# Reading a nanobody interface on an AraC effector-binding domain

The starting design was a 125-residue nanobody that set all three CDRs against its target, an AraC effector-binding domain-containing protein. Every structure and binding outcome described here was computed, and none was measured.

Target sequence: MSYLLQIVEAEEQPVLSVKTTTSIRDMPDVVGRVYGSIVNHIVQKGGKPIGPAFIAYYNMDMENLIVEIGFPIAGEIEGKGEIVSRSIPAGKRATGFHKGPYGEIGPVYEQLTKFVSEKGYEPTGVVYEYYYNSPNEVSESELLTKIEFLLK

Starting nanobody: DVQLVESGGGLVQPGGSLRLSCAASGFTLYYLIMGWFRQAPGKEREFIGAIGRFSDYTYYADSEQGRFTISRDNSKNTLYLQMNSLRPEDTAVYYCAKFKSLFGNLEKEEGYDYWGQGTLVTVSS

Folding the sequences together gives this model.
Amino acid sequence: MSYLLQIVEAEEQPVLSVKTTTSIRDMPDVVGRVYGSIVNHIVQKGGKPIGPAFIAYYNMDMENLIVEIGFPIAGEIEGKGEIVSRSIPAGKRATGFHKGPYGEIGPVYEQLTKFVSEKGYEPTGVVYEYYYNSPNEVSESELLTKIEFLLK
Amino acid sequence: DVQLVESGGGLVQPGGSLRLSCAASGFTLYYLIMGWFRQAPGKEREFIGAIGRFSDYTYYADSEQGRFTISRDNSKNTLYLQMNSLRPEDTAVYYCAKFKSLFGNLEKEEGYDYWGQGTLVTVSS
């Protein structure tokens, strides 16, 4: 398992996303519906996602989880309904990769936290998880997830 | 190796209290969703509650009546279940378990991939 820990200076990244409050229990249904809705909208506008689906976590309250669910896009595609056209801001991010079952993601978070502190950066508290594939596509040992801490 | 070991069970009178412990090795509890279940004789495993990753936020079964509290001591990598006002109906083997995903239905035992051996709690006069 490789973590590939880095501090990167990232460019502004256009996204389409839905920001919502939900529960950890409802997340599979919410995520599935939102991903489907966004993909349909992108296709109707003649585009395609340019990167993996993501979830941004703004808190960890399991009953009132504030999340933003979306896809990166190449250029501006207007929003529709609850779908918002926005950008992940340019700036410093700490990134790490997890290859394996989702339940084994703890070590990459632990290593990223130490790495950020050792490099003298301060996280904003917003965490992005990017899902490069899914359990419907690959075995659990082949799941690939990128974790990104937005830095101040 | 991943391992979960429950302890603290025993015989207690109705109205008494017990604190169960779940010591984890091979992973850090802070980054994971962990659950407590119980199984009374002749019954299916019953969800009690769970504690979330990165926080002390907890979630309890709708049937829970506020007598049980889940907590975590990150310095000892140990999960706790504080049980108060115990009743004979609470007699069961109590299990801690590790949720295998980032989110989902916490009440389903099929969502958990590692289980402790269990600790027996007997509530009897």

Numbering runs sequentially along each chain and follows no antibody scheme. In CDR1, Thr28 and Tyr31 met the target helix carrying Tyr109 and Glu110. In CDR2, Arg53 formed a salt bridge with target Glu129, while nearby aromatic residues lay along the target loop from Met60 to Glu63. CDR3 stretched from target Tyr102 to the helix carrying Ile24 and Arg25.

## Tyr57Arg

Binder Tyr57, in CDR2, hydrogen-bonded to target Asp61 and lay against Asp61, Met62 and Glu63. Compared with the starting design, Tyr57Arg was predicted to preserve affinity.

The arginine touched only Asp61, now through a salt bridge. A charge pair with this acidic loop plausibly made up for the lost ring packing. The baseline kept its tyrosine.

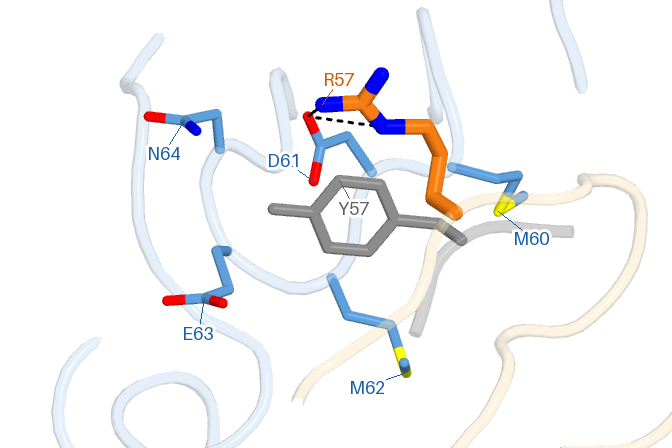
Tyr57Arg, with the old side chain gray, the new one orange, and target Met60, Asp61, Met62 and Glu63 blue. Only one of the repeated predictions is pictured each time, with dashes for its possible hydrogen bonds; a bond that most other predictions lack is treated as absent in the text.

## Gly104Asp

Gly104, in CDR3, made a backbone-to-backbone hydrogen bond with target Ile24. Upon substitution to aspartate, the complex was predicted to form far more readily.

Asp104 only grazed target Pro28, and the hydrogen bond was gone, as was the one between binder Lys100 and target Gly103. Binder Leu102 left target Tyr102, and binder Phe103 left Ile24. Meanwhile binder Tyr31, Ile33 and Arg53 gained contacts with target Thr113, Met62 and Tyr109, respectively. Aspartate allows fewer backbone conformations than glycine, so the benefit probably came from reseating the loop. This design became the baseline.

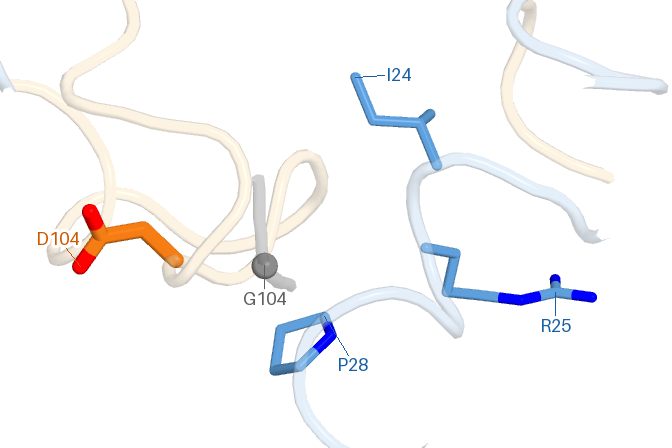
Gly104Asp beside target Ile24, Arg25 and Pro28.

## Tyr31Asn

Tyr31, in CDR1, lay along a target helix, covering Gly106, Tyr109, Glu110 and Thr113. The computed consequence of Tyr31Asn for complex formation was a large loss.

Asparagine reached only Gly106. Binder Thr28 also lost its hydrogen bond to target Glu110, and binder Arg53 came off Tyr109. A glycine leaves a flat patch on a helix, which a broad ring probably covers much better than a short amide. Tyr31 stayed.

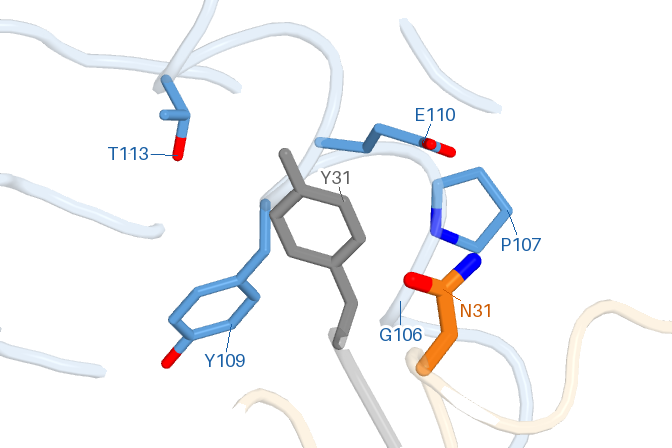
Tyr31Asn with target Gly106, Tyr109, Glu110 and Thr113.

## Ser101Tyr

Ser101, in CDR3, rested against target Tyr102. Replacing it with tyrosine gave what was expected to be a much worse binder.

Yet the new ring touched target Tyr102, Ile105 and Tyr131 and hydrogen-bonded to Glu129 and Tyr131. These contacts do not explain the result, though fitting so much bulk may have strained the loop. Serine was retained.

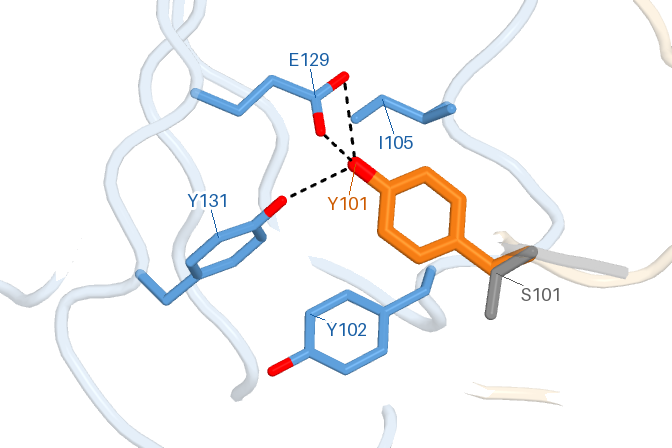
Ser101Tyr among target Tyr102, Ile105, Glu129 and Tyr131.

## Phe103Trp

In the baseline, Phe103 of CDR3 sat among target Ile55, Tyr102 and Tyr131. With tryptophan there, the binder's hold was predicted to loosen greatly.

The indole kept those partners and also reached target Val31, but binder Leu102 lost contact with target Met27. The larger ring may have fitted this hydrophobic site only by displacing its neighbour. Phe103 remained.

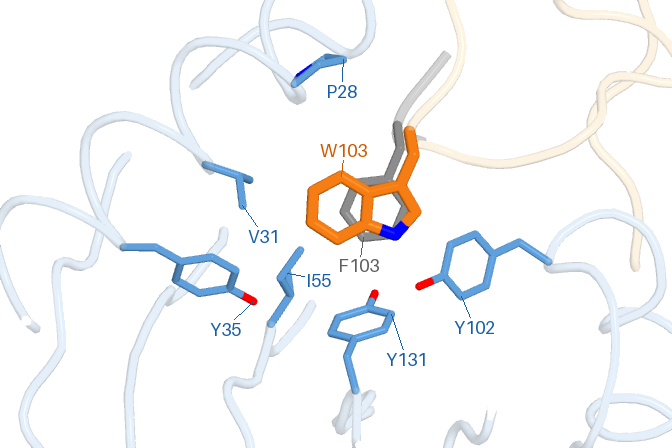
Phe103Trp with target Val31, Ile55, Tyr102 and Tyr131.

## Tyr31Arg

This design put arginine in place of binder Tyr31, the ring spanning target Gly106, Tyr109, Glu110 and Thr113. It is best thought of as a severe downgrade to predicted binding.

The variant could not be placed reliably on the target, so there were no new contacts to read. Taken with the asparagine result, this suggested that neither polarity nor length could stand in for the aromatic face. The baseline was unchanged.

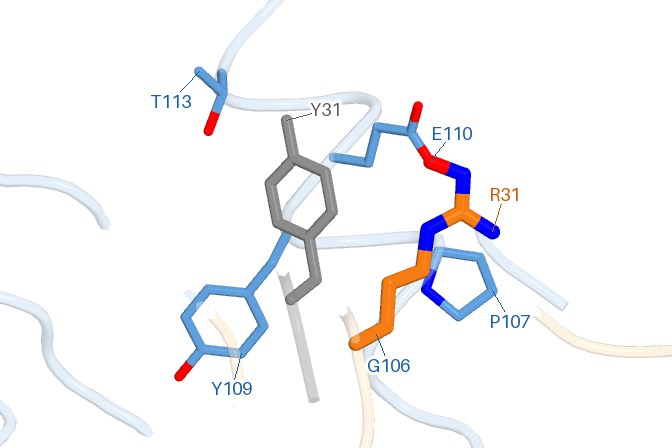
Tyr31Arg shown with target Gly106, Tyr109, Glu110 and Thr113.

## Lys100Phe

Lys100, in CDR3, only brushed target Tyr102 and Gly103 in the baseline. Against that design, Lys100Phe was predicted to reduce affinity sharply.

Again no trustworthy binding geometry emerged, and the lysine's sparse contacts offer little explanation. A rigid hydrophobic ring may have disturbed the shape of CDR3. Lysine was kept.

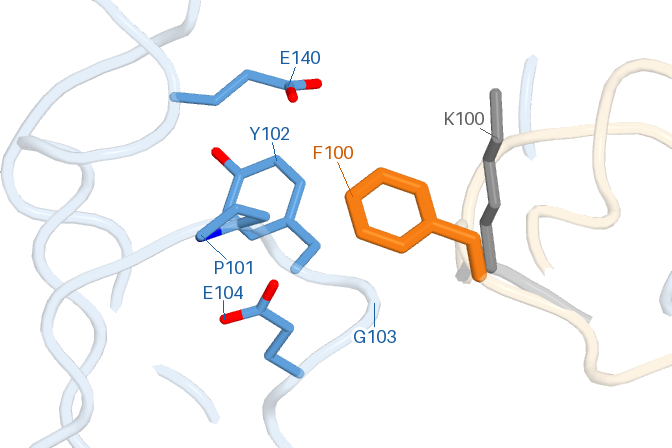
Lys100Phe laid onto the baseline's pose, near target Pro101, Tyr102, Gly103, Glu104 and Glu140.

## Tyr57Phe

Binder Tyr57 now lay against target Met60 and Asp61. Upon its change to phenylalanine, which removes only the hydroxyl, the modelled complex formed far less readily.

The ring kept both partners, and the losses appeared elsewhere. Binder Arg53 left target Tyr109, while target Arg25 lost its hydrogen bond with binder Tyr59 and its salt bridge with binder Glu107. Since arginine had been tolerated, albeit on the earlier baseline, this position may need a polar tip beside the acidic loop. Tyrosine stayed.

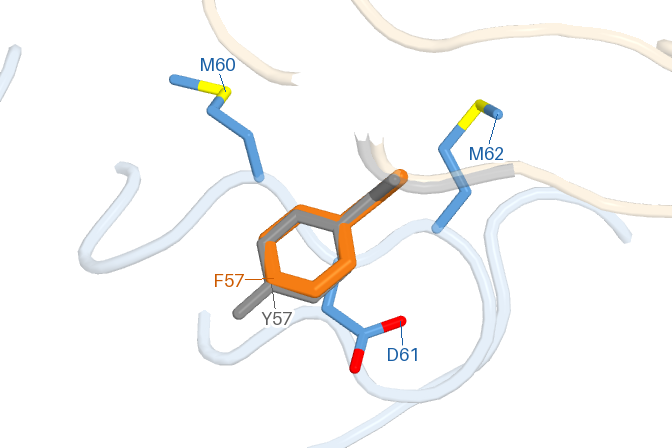
Tyr57Phe against target Met60, Asp61 and Met62.

## Tyr59His

Tyr59, in CDR2, touched target Ile24, Met62 and Glu63 and hydrogen-bonded to Arg25. For complex formation, the predicted consequence of Tyr59His was a loss.

Histidine engaged only Glu63, through packing and a hydrogen bond. Binder Tyr31 also slipped off target Thr113, and binder Arg53 off Tyr109. The smaller ring apparently could not bridge the target's helix and loop, and it was not carried forward.

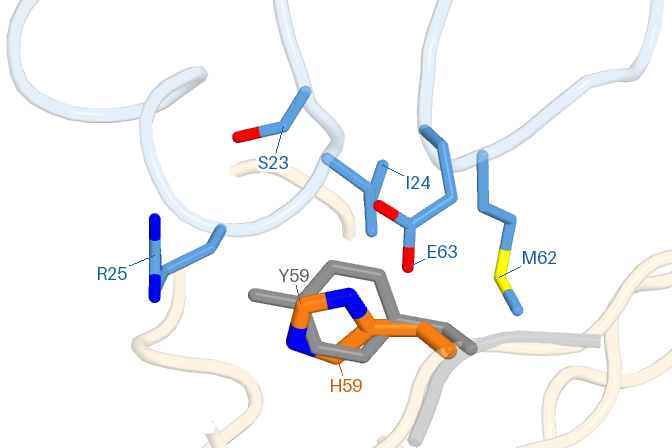
Tyr59His with target Ile24, Arg25, Met62 and Glu63.

## Glu107Gly

Glu107, in CDR3, formed a salt bridge with target Arg25. The prediction marked Glu107Gly as probably a worse binder.

Glycine hardly reached Arg25, and binder Ile33 lost contact with target Met62. Removal of the charge pair is the simplest explanation, perhaps compounded by a more flexible loop. The glutamate was retained.

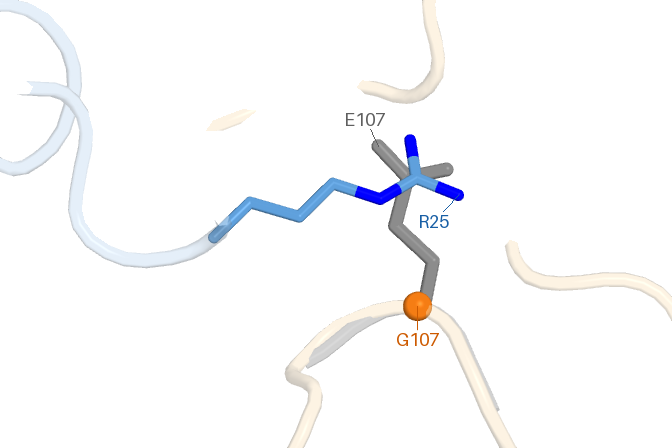
Glu107Gly next to target Arg25.

## Leu102Phe

Leu102, in CDR3, nestled against Ile24, Met27 and Tyr57 of the target. With phenylalanine in its place, the binder's grip was expected to hold about steady.

The ring met the same residues, suggesting that this hydrophobic patch accepted either shape without rewarding extra size. The baseline kept leucine.

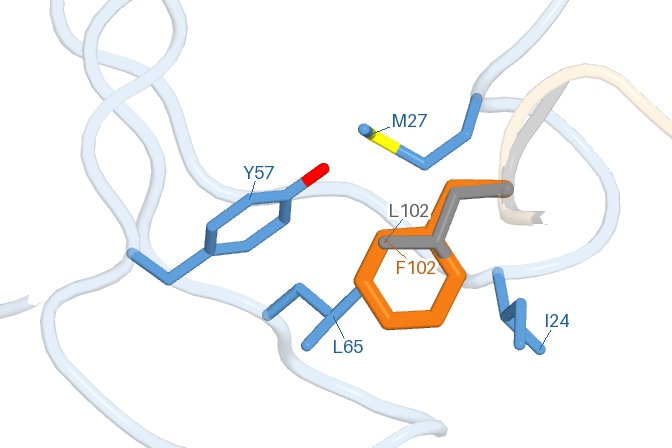
Leu102Phe among target Ile24, Met27, Tyr57 and Leu65.

## Phe54Met

Phe54, in CDR2, contacted target Met60 and Tyr109. Phe54Met can be thought of as an upgrade to predicted binding.

Methionine kept only Tyr109, while neighbouring binder Ser55 took up the contact with Met60. Binder Tyr59 lost its hydrogen bond to target Arg25. A slimmer, nonaromatic side chain may have let CDR2 settle more comfortably. This design became the baseline, carrying Asp104 and Met54.

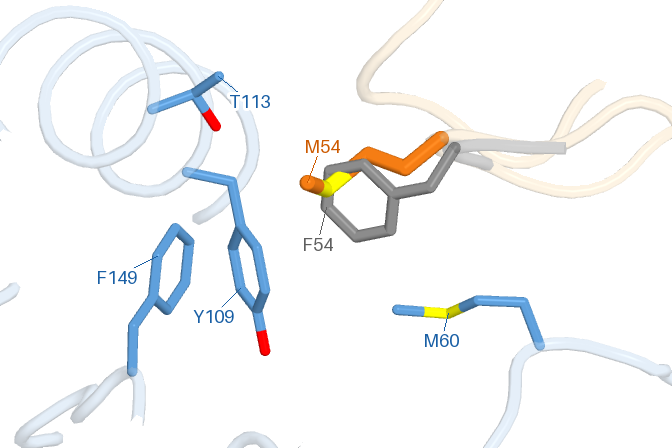
Phe54Met with target Met60, Tyr109, Thr113 and Phe149.

## Leu106Ile

Leu106, in CDR3, leaned on target Ile24. Compared with the new baseline, Leu106Ile was predicted to enhance affinity.

Isoleucine kept Ile24 and added packing against target Arg25. Moving the branch point closer to the backbone probably gave a better fit to this helix at the same side-chain volume. Ile106 joined the baseline.

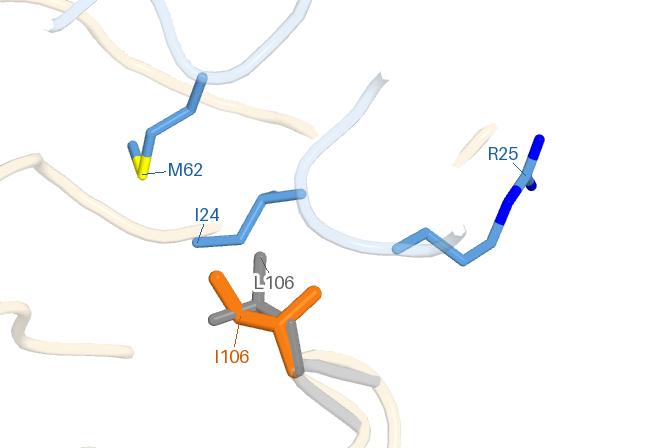
Leu106Ile beside target Ile24, Arg25 and Met62.

## Ile106His

Binder Ile106, lying against target Ile24 and Arg25, was next replaced by histidine. Upon this substitution, the complex was computed to form much less readily.

Histidine touched the same residues, but binder Arg53 lost a hydrogen bond it had acquired with target Tyr109, and binder Ser55 left Met60. A flat, polar imidazole was probably a poorer partner for Ile24 than either aliphatic side chain. Ile106 stayed.

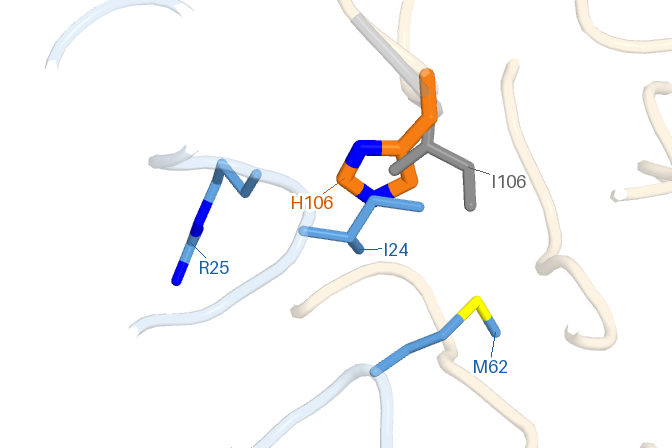
Ile106His beside target Ile24, Arg25 and Met62.

## Met54Leu

Binder Met54 rested on target Tyr109. Met54Leu made essentially no difference to predicted complex formation.

Leucine touched both Tyr109 and Met60 of the target, while binder Arg53 lost its hydrogen bond to Tyr109 and binder Ser55 its contact with Met60. Those same losses had accompanied Ile106His, so alone they probably did not explain that decline. Either nonaromatic hydrophobe seemed to suit position 54, and methionine was kept.

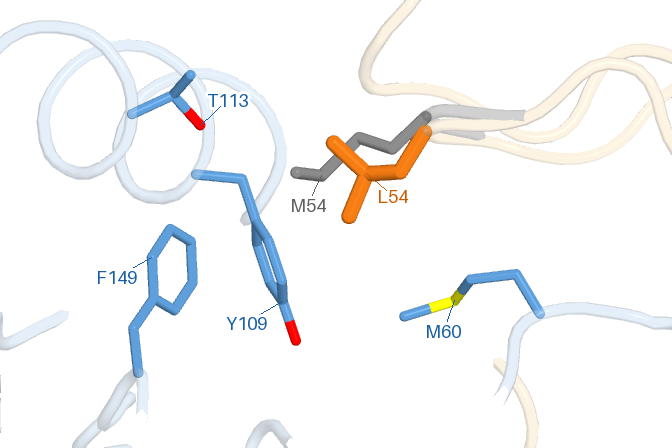
Met54Leu with target Met60, Tyr109, Thr113 and Phe149.

## Phe54Met, Gly104Asp and Leu106Ile together

The best design of the series carried these three substitutions. It was predicted to bind far better than the start, and its interface was modelled with confidence.

Final nanobody: DVQLVESGGGLVQPGGSLRLSCAASGFTLYYLIMGWFRQAPGKEREFIGAIGRMSDYTYYADSEQGRFTISRDNSKNTLYLQMNSLRPEDTAVYYCAKFKSLFDNIEKEEGYDYWGQGTLVTVSS

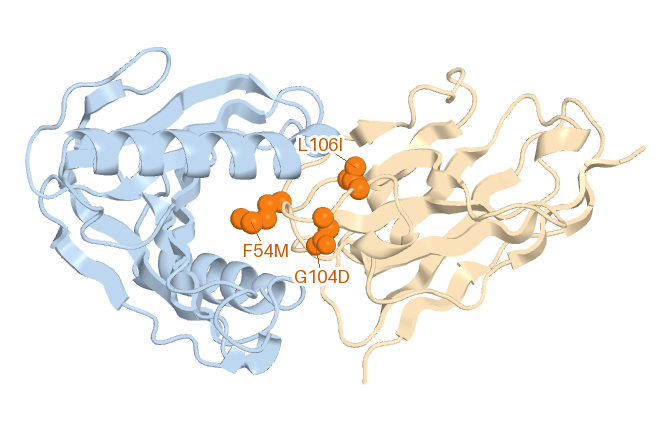
The whole final complex, with the target pale blue, the binder pale orange, and binder Met54, Asp104 and Ile106 as orange spheres.

## What this target wants from a binder

The predictions favor a closely fitted hydrophobic CDR3. That means phenylalanine at binder position 103 against target Val31, Ile55, Tyr102 and Tyr131, leucine or phenylalanine at 102 against Ile24 and Met27, and isoleucine at 106 against Ile24 and Arg25. Aspartate is preferred to glycine at 104, apparently for its effect on the loop's shape.

In the other CDRs, they favor tyrosine at 31 over target Gly106, methionine or leucine at 54 beside Tyr109, and tyrosine at 59 bridging Ile24 and the acidic loop. Binder position 57 seems to need a polar tip near target Asp61. Glutamate at 107 is favored opposite target Arg25, which also paired with binder framework Asp62 in the final model. The salt bridge from binder Arg53 to target Glu129 was present at both start and finish, but that position was never varied.

The predictions argue against removing the ring at binder position 31, the hydroxyl at 57 or the acid at 107, against histidine at 59 or 106, and against adding aromatic bulk at 100, 101 or 103, even where it brings more contacts.